# Minibinder design against an HTH tetR-type domain-containing protein

The target is an HTH tetR-type domain-containing protein from Actinomycetes.

Target sequence: MAPAGAPTRKREATRERILDAARQVLADTGIQGATVETICERAGFTRGAFYSNFASKEDLVLALFHRESDLLMQEMSEALDAELLAGQDAPTVVSRVLDRFLRGYPHDRMGFLINQEFITHGARHPEIAQVYRELWQRTVDDITGFVERAAVALDLRLTIPAESAAFLLLGAFDVALRTHFLDSEADELDGTLLQRLVGDLLATVLAGQERP

Starting binder sequence: MSSSEEEEKAFRKLMKSMAKAANEKYRKESKKGGGSRKKRRYSHFDYLLLYANLIFEDLEEEEE

Predicted starting complex, target first:
């Protein structure tokens, strides 16, 4: 017997309709056109009904991000499986999976600038920092899980915790972006430095397979 | 005015400008690529910008 006031299947369905509407608005109008008003109009709900189903705008954004993160991780897992089925050795699998990620995931100058502005502003404003930390933590969790799965599939032994590897990979990504966009006027990342950094990191992990 | 309020206004103005630029970039890419070639993946950077766009929407209405 469910207690009174507990979330219902109808409330969950309403959240899904709002999330679907938000994605449709993003696809139709881009980010600037995505407002609580336009999302509600698309979903057929009032602002009041929106806030009955989402505690905040942060809640909406995080819910959207989680759905997209799930899809990305599924796609990356499929890419890993495809390279393994092709009979590639571990360095080649890693390089090709990273290539697939770089070609399919946005990593342009605008994204770099947005990230830097949020970090700078968030360092002085806790409410902005909270949103950044939530997205960051989900990303860390996703990469940690992917590294664990990839290590098993490649018959590799990690010499450091998978979460530590995830932090180092994100650090390499941050450095590659910063290096590229401070040295180049190009709008898109050249993945060469990142490929080398990821390769060097994983060579360190493989070198740890021997126990002195 | 406090420096914190000035920083918030500057951040809001910058985020609005970036949201406008992002829309213009997407419009240009949609026209050039045709439907099937356009990538529709949003990064965590795009979700940060979406958040900023949503939270500052109401503050503009209060300036009246």
């Amino acid at each position: 017997m469910a207690p009174a006031g507990a979330p219902t299947r109808k409330r969950e369905a309403t959240r899904e309709r709002i999330l679907d509407a938000a994605r449709q608005v993003l696809a139709d109008t881009g980010i600037q056109g995505a407002t609580v008003e336009t999302i509600c109009e698309r979903a057929g709900f009032t602002r009041g009904a929106f806030y009955s189903n989402f505690a905040s705008k942060e809640d909406l954004v995080l819910a959207l991000f989680h759905r997209e993160s799930d899809l990305l991780m599924q796609e990356m897992s499929e890419a890993l499986d495809a390279e393994l089925l092709a009979g590639q050795d571990a360095p080649t699998v890693v390089s090709r999976v990273l290539d697939r990620f770089l070609r399919g995931y946005p990593h342009d100058r605008m994204g770099f600038l947005i990230n830097q502005e949020f970090i700078t502003h968030g360092a002085r404003h806790p409410e902005i920092a909270q949103v950044y930390r939530e997205l960051w933590q989900r990303t860390v969790d996703d990469i940690t899980g992917f590294v664990e799965r990839a290590a098993v599939a490649l018959d590799l032994r990690l010499t450091i915790p998978a979460e530590s590897a995830a932090f180092l990979l994100l650090g390499a990504f941050d450095v590659a972006l910063r290096t590229h966009f401070l040295d180049s006027e190009a709008d898109e990342l050249d993945g060469t430095l990142l490929q080398r950094l990821v390769g060097d990191l994983l060579a360190t992990v493989l070198a740890g397979q021997e126990r002195p | 005015m406090s420096s914190s309020e000035e920083e918030e206004k500057a951040f809001r103005k910058l985020m609005k400008s970036m949201a406008k630029a992002a829309n213009e970039k997407y419009r240009k890419e949609s026209k050039k690529g045709g439907g099937s070639r356009k990538k529709r993946r949003y990064s965590h950077f795009d979700y940060l910008l979406l958040y900023a766009n949503l939270i500052f929407e109401d503050l503009e209405e209060e300036e009246e």

All structures here are computed rather than measured, so read every effect on binding as a prediction.

## Glu7Arg and Leu49Gln

With Glu7Arg and Leu49Gln, the design is a much poorer predicted binder than the starting sequence, which remains the template. In the template, binder Glu7 forms a salt bridge with target Arg124 and a hydrogen bond to His125, while binder Leu49 rests against target Ile31 and Ile114. The new design has no reliable pose. Arginine would face a like charge and glutamine would put a polar amide between greasy side chains, so either could be responsible.

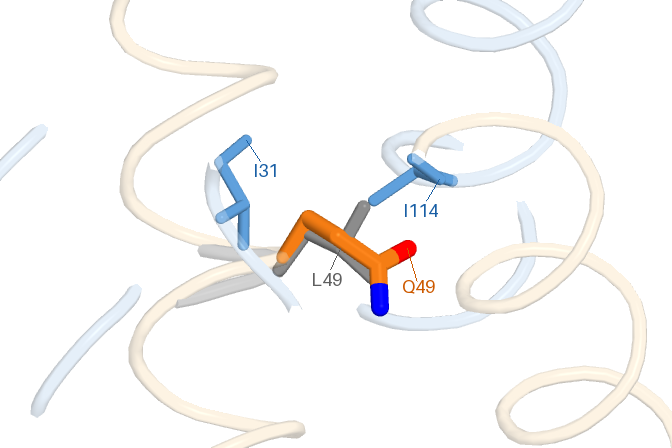
Leu49Gln beside target Ile31 and Ile114, with the old side chain in gray, the new one in orange and target residues in blue. These views use one predicted model apiece and draw its polar contacts as dashes; only those that persist from model to model count as bonds in the text.

## Arg41Asp and Leu49Tyr

Arg41Asp with Leu49Tyr gives a far poorer predicted binder, and neither is kept. Arg41, in the binder's loop, lies along target Leu72, Tyr105 and Pro106 and pairs with Glu75. Aspartate is much shorter and would repel that glutamate, while tyrosine may be too bulky for the leucine's place. Both explanations are inferences, as the complex cannot be modeled with confidence.

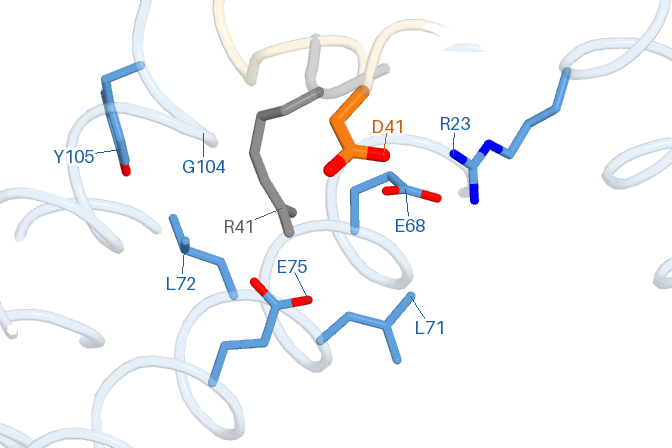
Arg41Asp, with nearby target residues including Glu68, Leu72, Glu75 and Tyr105.

## Ser4Tyr and Phe11Gln

The design carrying Ser4Tyr and Phe11Gln is a much poorer predicted binder, so the template stands. In the binder's first helix, Ser4 only grazes target His125, but Phe11 lies against target Glu117, Phe118 and His121. No dependable pose emerges. Losing the ring's broad packing surface is a plausible cause, although the added tyrosine may also interfere.

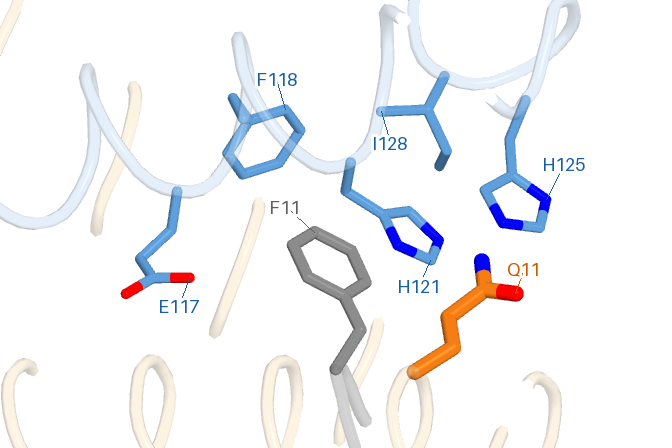
Phe11Gln laid onto the template's pose, near target Glu117, Phe118 and His121.

## Arg41Trp and Asp46Asn

Combining Arg41Trp and Asp46Asn makes a poorer predicted binder, and both are dropped. The tryptophan gives up the arginine's packing and its salt bridge to target Glu75, and meets target Ile31 instead. Asn46, in the binder's second helix, retains only a faint version of the aspartate's contact with Ile31. Binder Arg40, Tyr42 and His44 also lose hydrogen bonds involving backbone atoms, which suggests that the disturbance spreads along the loop.

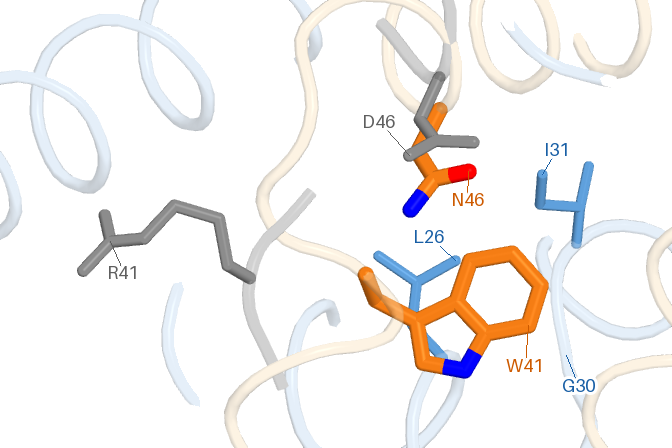
Arg41Trp and Asp46Asn near target Leu26, Gly30 and Ile31, with the template laid onto the new pose.

## Lys20Gly and Leu48Ala

A poorer predicted binder results from Lys20Gly and Leu48Ala, leaving the template unchanged. Binder Leu48 reaches target Phe118, Tyr132 and Leu135, whereas alanine reaches only Phe118 and probably leaves a hydrophobic pocket underfilled. Glycine nearly abolishes the contact between binder Lys20 and target Gln32, and it also tends to destabilize helices.

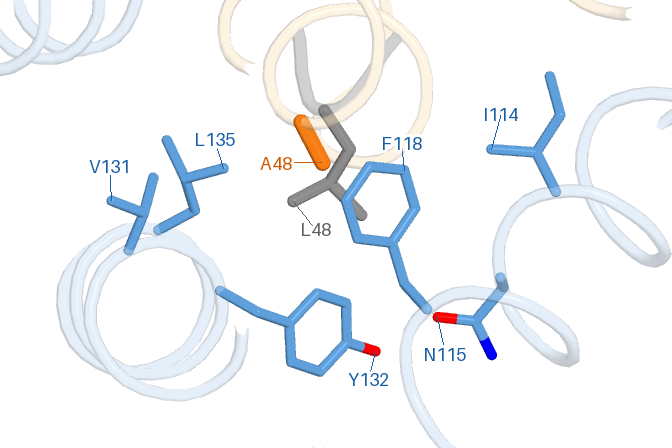
Leu48Ala among target residues including Phe118, Tyr132 and Leu135.

## Leu50Ile and Asn53Lys

With Leu50Ile and Asn53Lys, the design is a comparable predicted binder and does not replace the template. Isoleucine keeps the leucine's contacts with target Leu26 and Ile31 but loses Val61. Binder Asn53 hydrogen-bonds to the target backbone at Ile31 and Ala34, and lysine does so at Gln32 and Ala34. Each new side chain appears to do much the same job as the old.

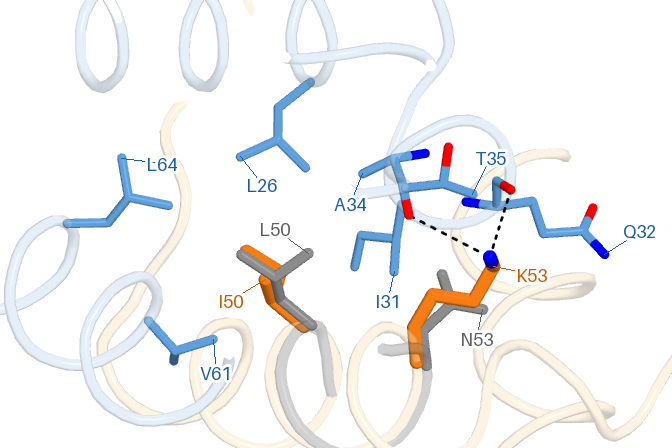
Asn53Lys and Leu50Ile, with target residues including Leu26, Ile31, Gln32, Ala34 and Val61.

## Ser4Lys and Met18Phe

Ser4Lys together with Met18Phe yields a better predicted binder, which becomes the template. Lysine settles against target His125, which serine scarcely reached. Phenylalanine keeps the methionine's contacts with target Leu113 and Ile114 and adds Met110 and Glu117, so a broad, rigid ring seems to suit this largely nonpolar surface. Nearby, binder Ala21 now meets Met110 too. Both substitutions add packing, and their contributions cannot be separated.

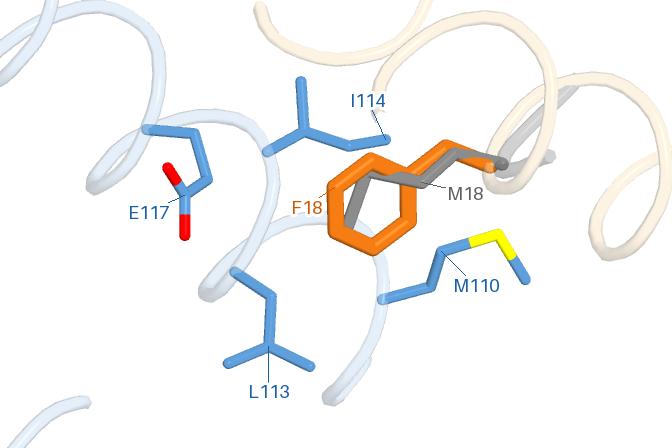
Met18Phe beside target Met110, Leu113, Ile114 and Glu117.

## Lys25Arg and His44Phe

The Lys25Arg and His44Phe design is about as good a predicted binder as the template, and is not adopted. Arginine preserves the salt bridge to target Asp108, loses the one to Glu188 and touches Met110. At the start of the binder's second helix, His44 contacts target Phe65 and Trp136, and its backbone hydrogen-bonds to Tyr105. Phenylalanine keeps these and adds packing with Tyr105, Tyr132 and Leu135. More contacts evidently do not guarantee a better prediction.

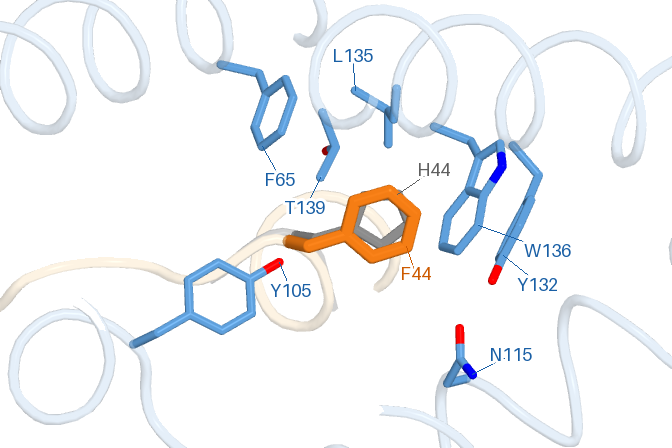
His44Phe among target residues including Phe65, Tyr105, Tyr132, Leu135 and Trp136.

## Tyr42Leu and His44Phe

Pairing Tyr42Leu with His44Phe produces an equivalent predicted binder, so the template stays. Phe44 again reaches target Tyr132 and Leu135, but here lacks the hydrogen bond to Tyr105. In the binder's loop, leucine keeps the tyrosine's contact with target Arg23 while losing both the packing and the hydrogen bond at target Leu26. Gains and losses may cancel.

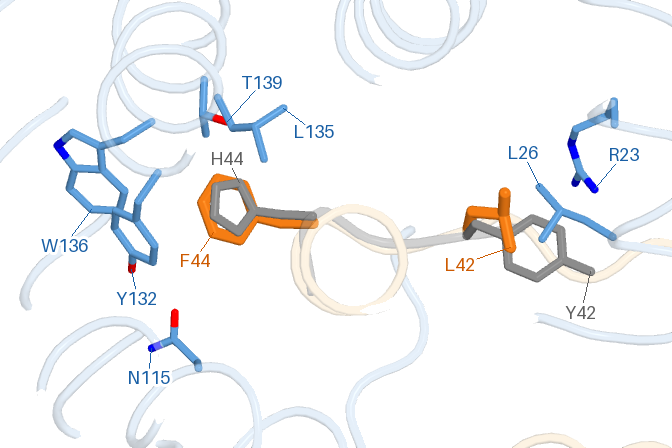
His44Phe and Tyr42Leu, with target residues including Arg23, Leu26, Tyr132, Leu135 and Trp136.

## Lys4Ala and Met15Gln

Lys4Ala and Met15Gln make the design a far poorer predicted binder, and both are discarded. In the template, binder Lys4 leans on target His125, and Met15 on target Glu117 and Phe118. The new design's placement is too uncertain to interpret. Because the starting design holds a pose with a small serine at position 4, suspicion falls more on the polar glutamine beside Phe118.

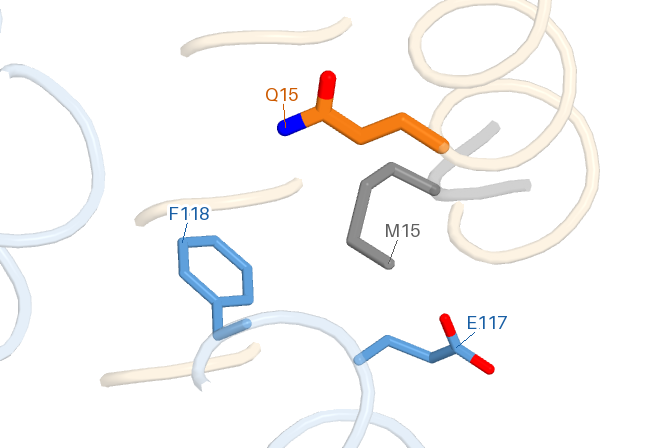
Met15Gln laid onto the template's pose, beside target Glu117 and Phe118.

## Phe18Tyr and Ala19Asp

This design, with Phe18Tyr and Ala19Asp, is a much poorer predicted binder and is set aside. Tyrosine keeps target Leu113 and Ile114 but loses Met110 and Glu117. Aspartate presses against target Ile31 and Gln32, which alanine only brushed, and hydrogen-bonds to the Gln32 backbone. Meanwhile, binder Asn23 loses its hydrogen bond to the backbone of target Thr29 and its contact with Gly30. The cost may come from partly burying a hydroxyl or a charge, or from crowding.

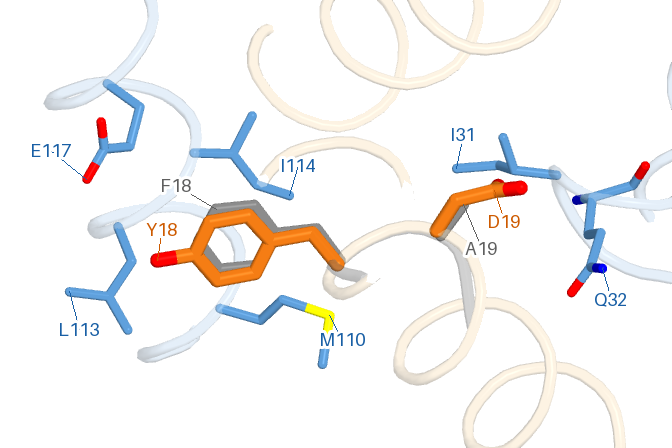
Phe18Tyr and Ala19Asp near target Ile31, Gln32, Met110, Leu113, Ile114 and Glu117.

## Glu7Gln and Tyr26Phe

Glu7Gln plus Tyr26Phe gives a similar predicted binder, and the template is retained. Glutamine gives up the salt bridge with target Arg124 but lies against that residue and still hydrogen-bonds to His125. Phenylalanine trades the tyrosine's hydrogen bond to the backbone of target Ala27 for packing from Ala27 through Gly30. The negative charge at binder position 7 thus appears dispensable, at least in this pairing.

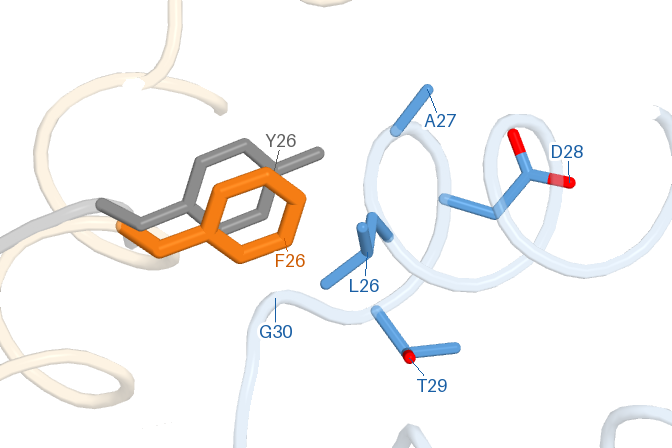
Tyr26Phe alongside target Leu26, Ala27, Asp28, Thr29 and Gly30.

## Arg40Glu and Glu61Tyr

After Arg40Glu and Glu61Tyr, the design is neither a better nor a poorer predicted binder, and neither substitution is carried forward. Binder Arg40 makes only glancing contact with target Arg23, and glutamate merely skims Arg23 and Glu68. Binder position 61 has no persistent target contact with either side chain. Such peripheral placement probably explains why even a charge reversal is tolerated.

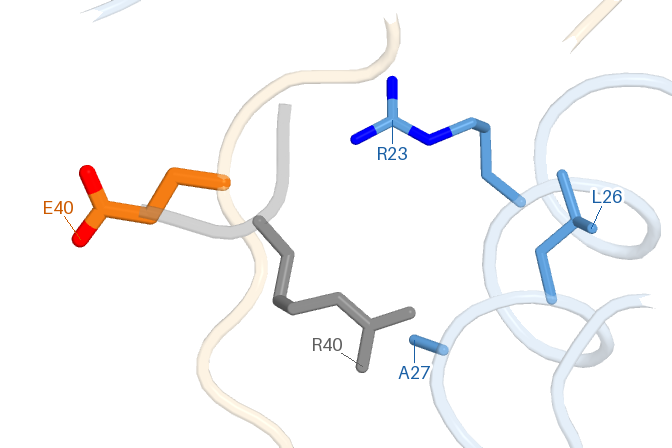
Arg40Glu near target Arg23, Leu26 and Ala27.

## Lys16Pro and Asp58Tyr

Introducing Lys16Pro and Asp58Tyr creates a far poorer predicted binder, so the template is unchanged. Binder Lys16 hardly touches target Gln32, but it sits within a helix, where proline interrupts backbone hydrogen bonding. Binder Asp58 forms salt bridges with target Arg47 and Lys57, which tyrosine cannot make. With no trustworthy pose, a damaged helix and lost charge pairing both remain possible causes.

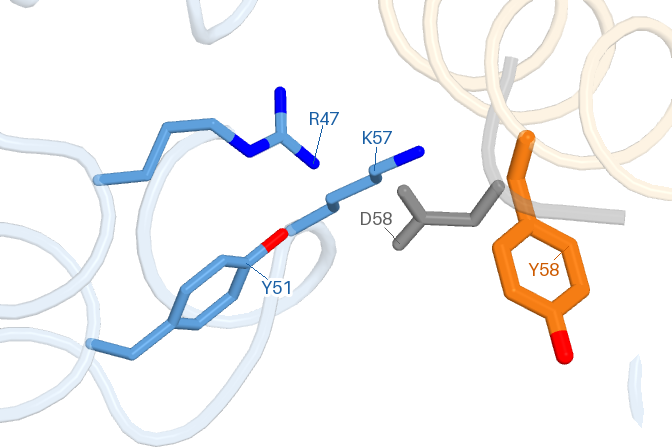
Asp58Tyr near target Arg47, Tyr51 and Lys57.

## Phe11Gln and Phe18Leu

The combination of Phe11Gln and Phe18Leu is a much poorer predicted binder and is not kept. Binder Phe11 covers target Glu117, Phe118, His121 and Ile128, whereas glutamine only skirts His121 and His125. Leu18 retains target Ile114 and Glu117 but loses Met110 and Leu113. Binder Lys4 and Glu7 also lose their hold on target His125, suggesting that this end of the helix loosens. Both designs containing Phe11Gln fare badly, although neither tests it alone.

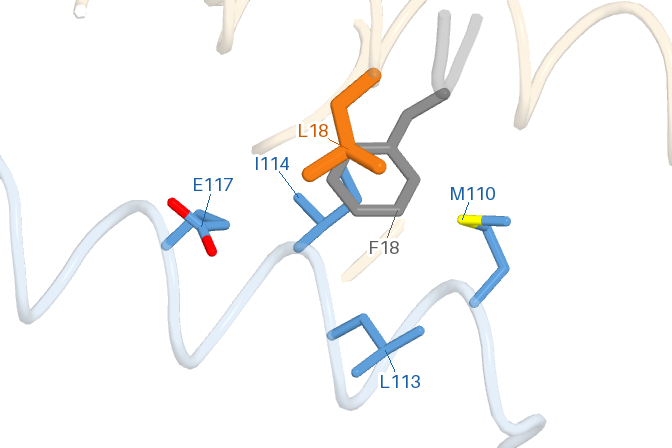
Phe18Leu beside target Met110, Leu113, Ile114 and Glu117.

## His44Phe and Ile55Lys

With His44Phe and Ile55Lys, the design is a better predicted binder and becomes the template. Phenylalanine adds target Tyr132 and Leu135 to the histidine's contacts and keeps the backbone hydrogen bond to Tyr105. Binder Ile55 lies against target Lys57, while the longer, charged lysine forms a salt bridge with target Glu127 and rests on Ile128. His44Phe brings no net gain in its other pairings, so the lysine may make the difference, alone or together with the ring.

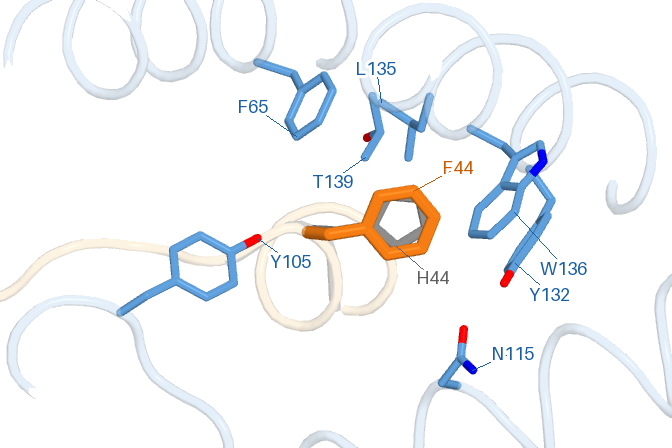
His44Phe, with surrounding target residues including Phe65, Tyr105, Tyr132, Leu135 and Trp136.

## The resulting design

The best design carries Ser4Lys, Met18Phe, His44Phe and Ile55Lys. It is a far better predicted binder than the starting sequence, and its interface is modeled with confidence.

Final binder sequence: MSSKEEEEKAFRKLMKSFAKAANEKYRKESKKGGGSRKKRRYSFFDYLLLYANLKFEDLEEEEE

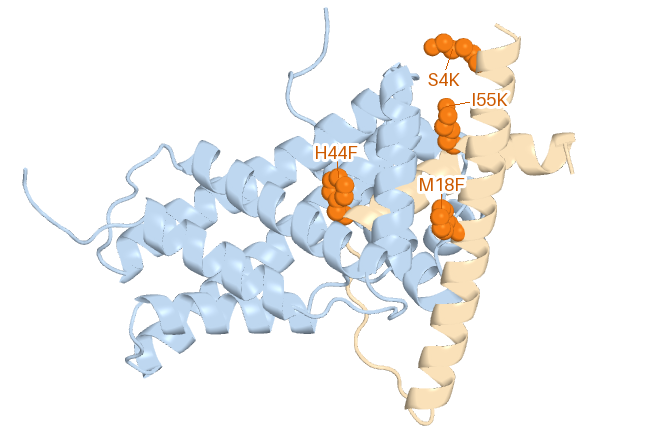
The whole final complex, with the target in pale blue, the binder in pale orange and side chains that differ from the start as orange spheres.

## What the predictions favor for this target

The predictions favor nonpolar packing from both binder helices. On the first, Phe11 and Met15 cover the area around target Phe118, and Phe18 covers target Met110, Leu113 and Ile114. On the second, Leu48 reaches target Phe118, Tyr132 and Leu135, Leu49 sits between target Ile31 and Ile114, and Phe44 suits the aromatic pocket by target Phe65 and Trp136. Binder Phe45, Tyr47 and Tyr51 also pack broadly, but are never varied.

Around this core, the favored side chains complement the target's charges: binder Arg41 faces target Glu68 and Glu75, binder Lys55 faces target Glu127, and binder Asp58 faces target Lys57. Binder Lys4 adds contact at target His125. Similar replacements appear tolerated at binder positions 7, 25, 26 and 50, with more freedom at 40, 53 and 61.

The models argue against glutamine at binder positions 11, 15 and 49, tyrosine at 49, alanine at 48, and tyrosine or leucine at 18. They also disfavor aspartate at 19, removing Arg41 or Asp58, placing like charges face to face, and putting proline or glycine within the first helix. Since every substitution is tested with a partner, these preferences are inferences about individual positions.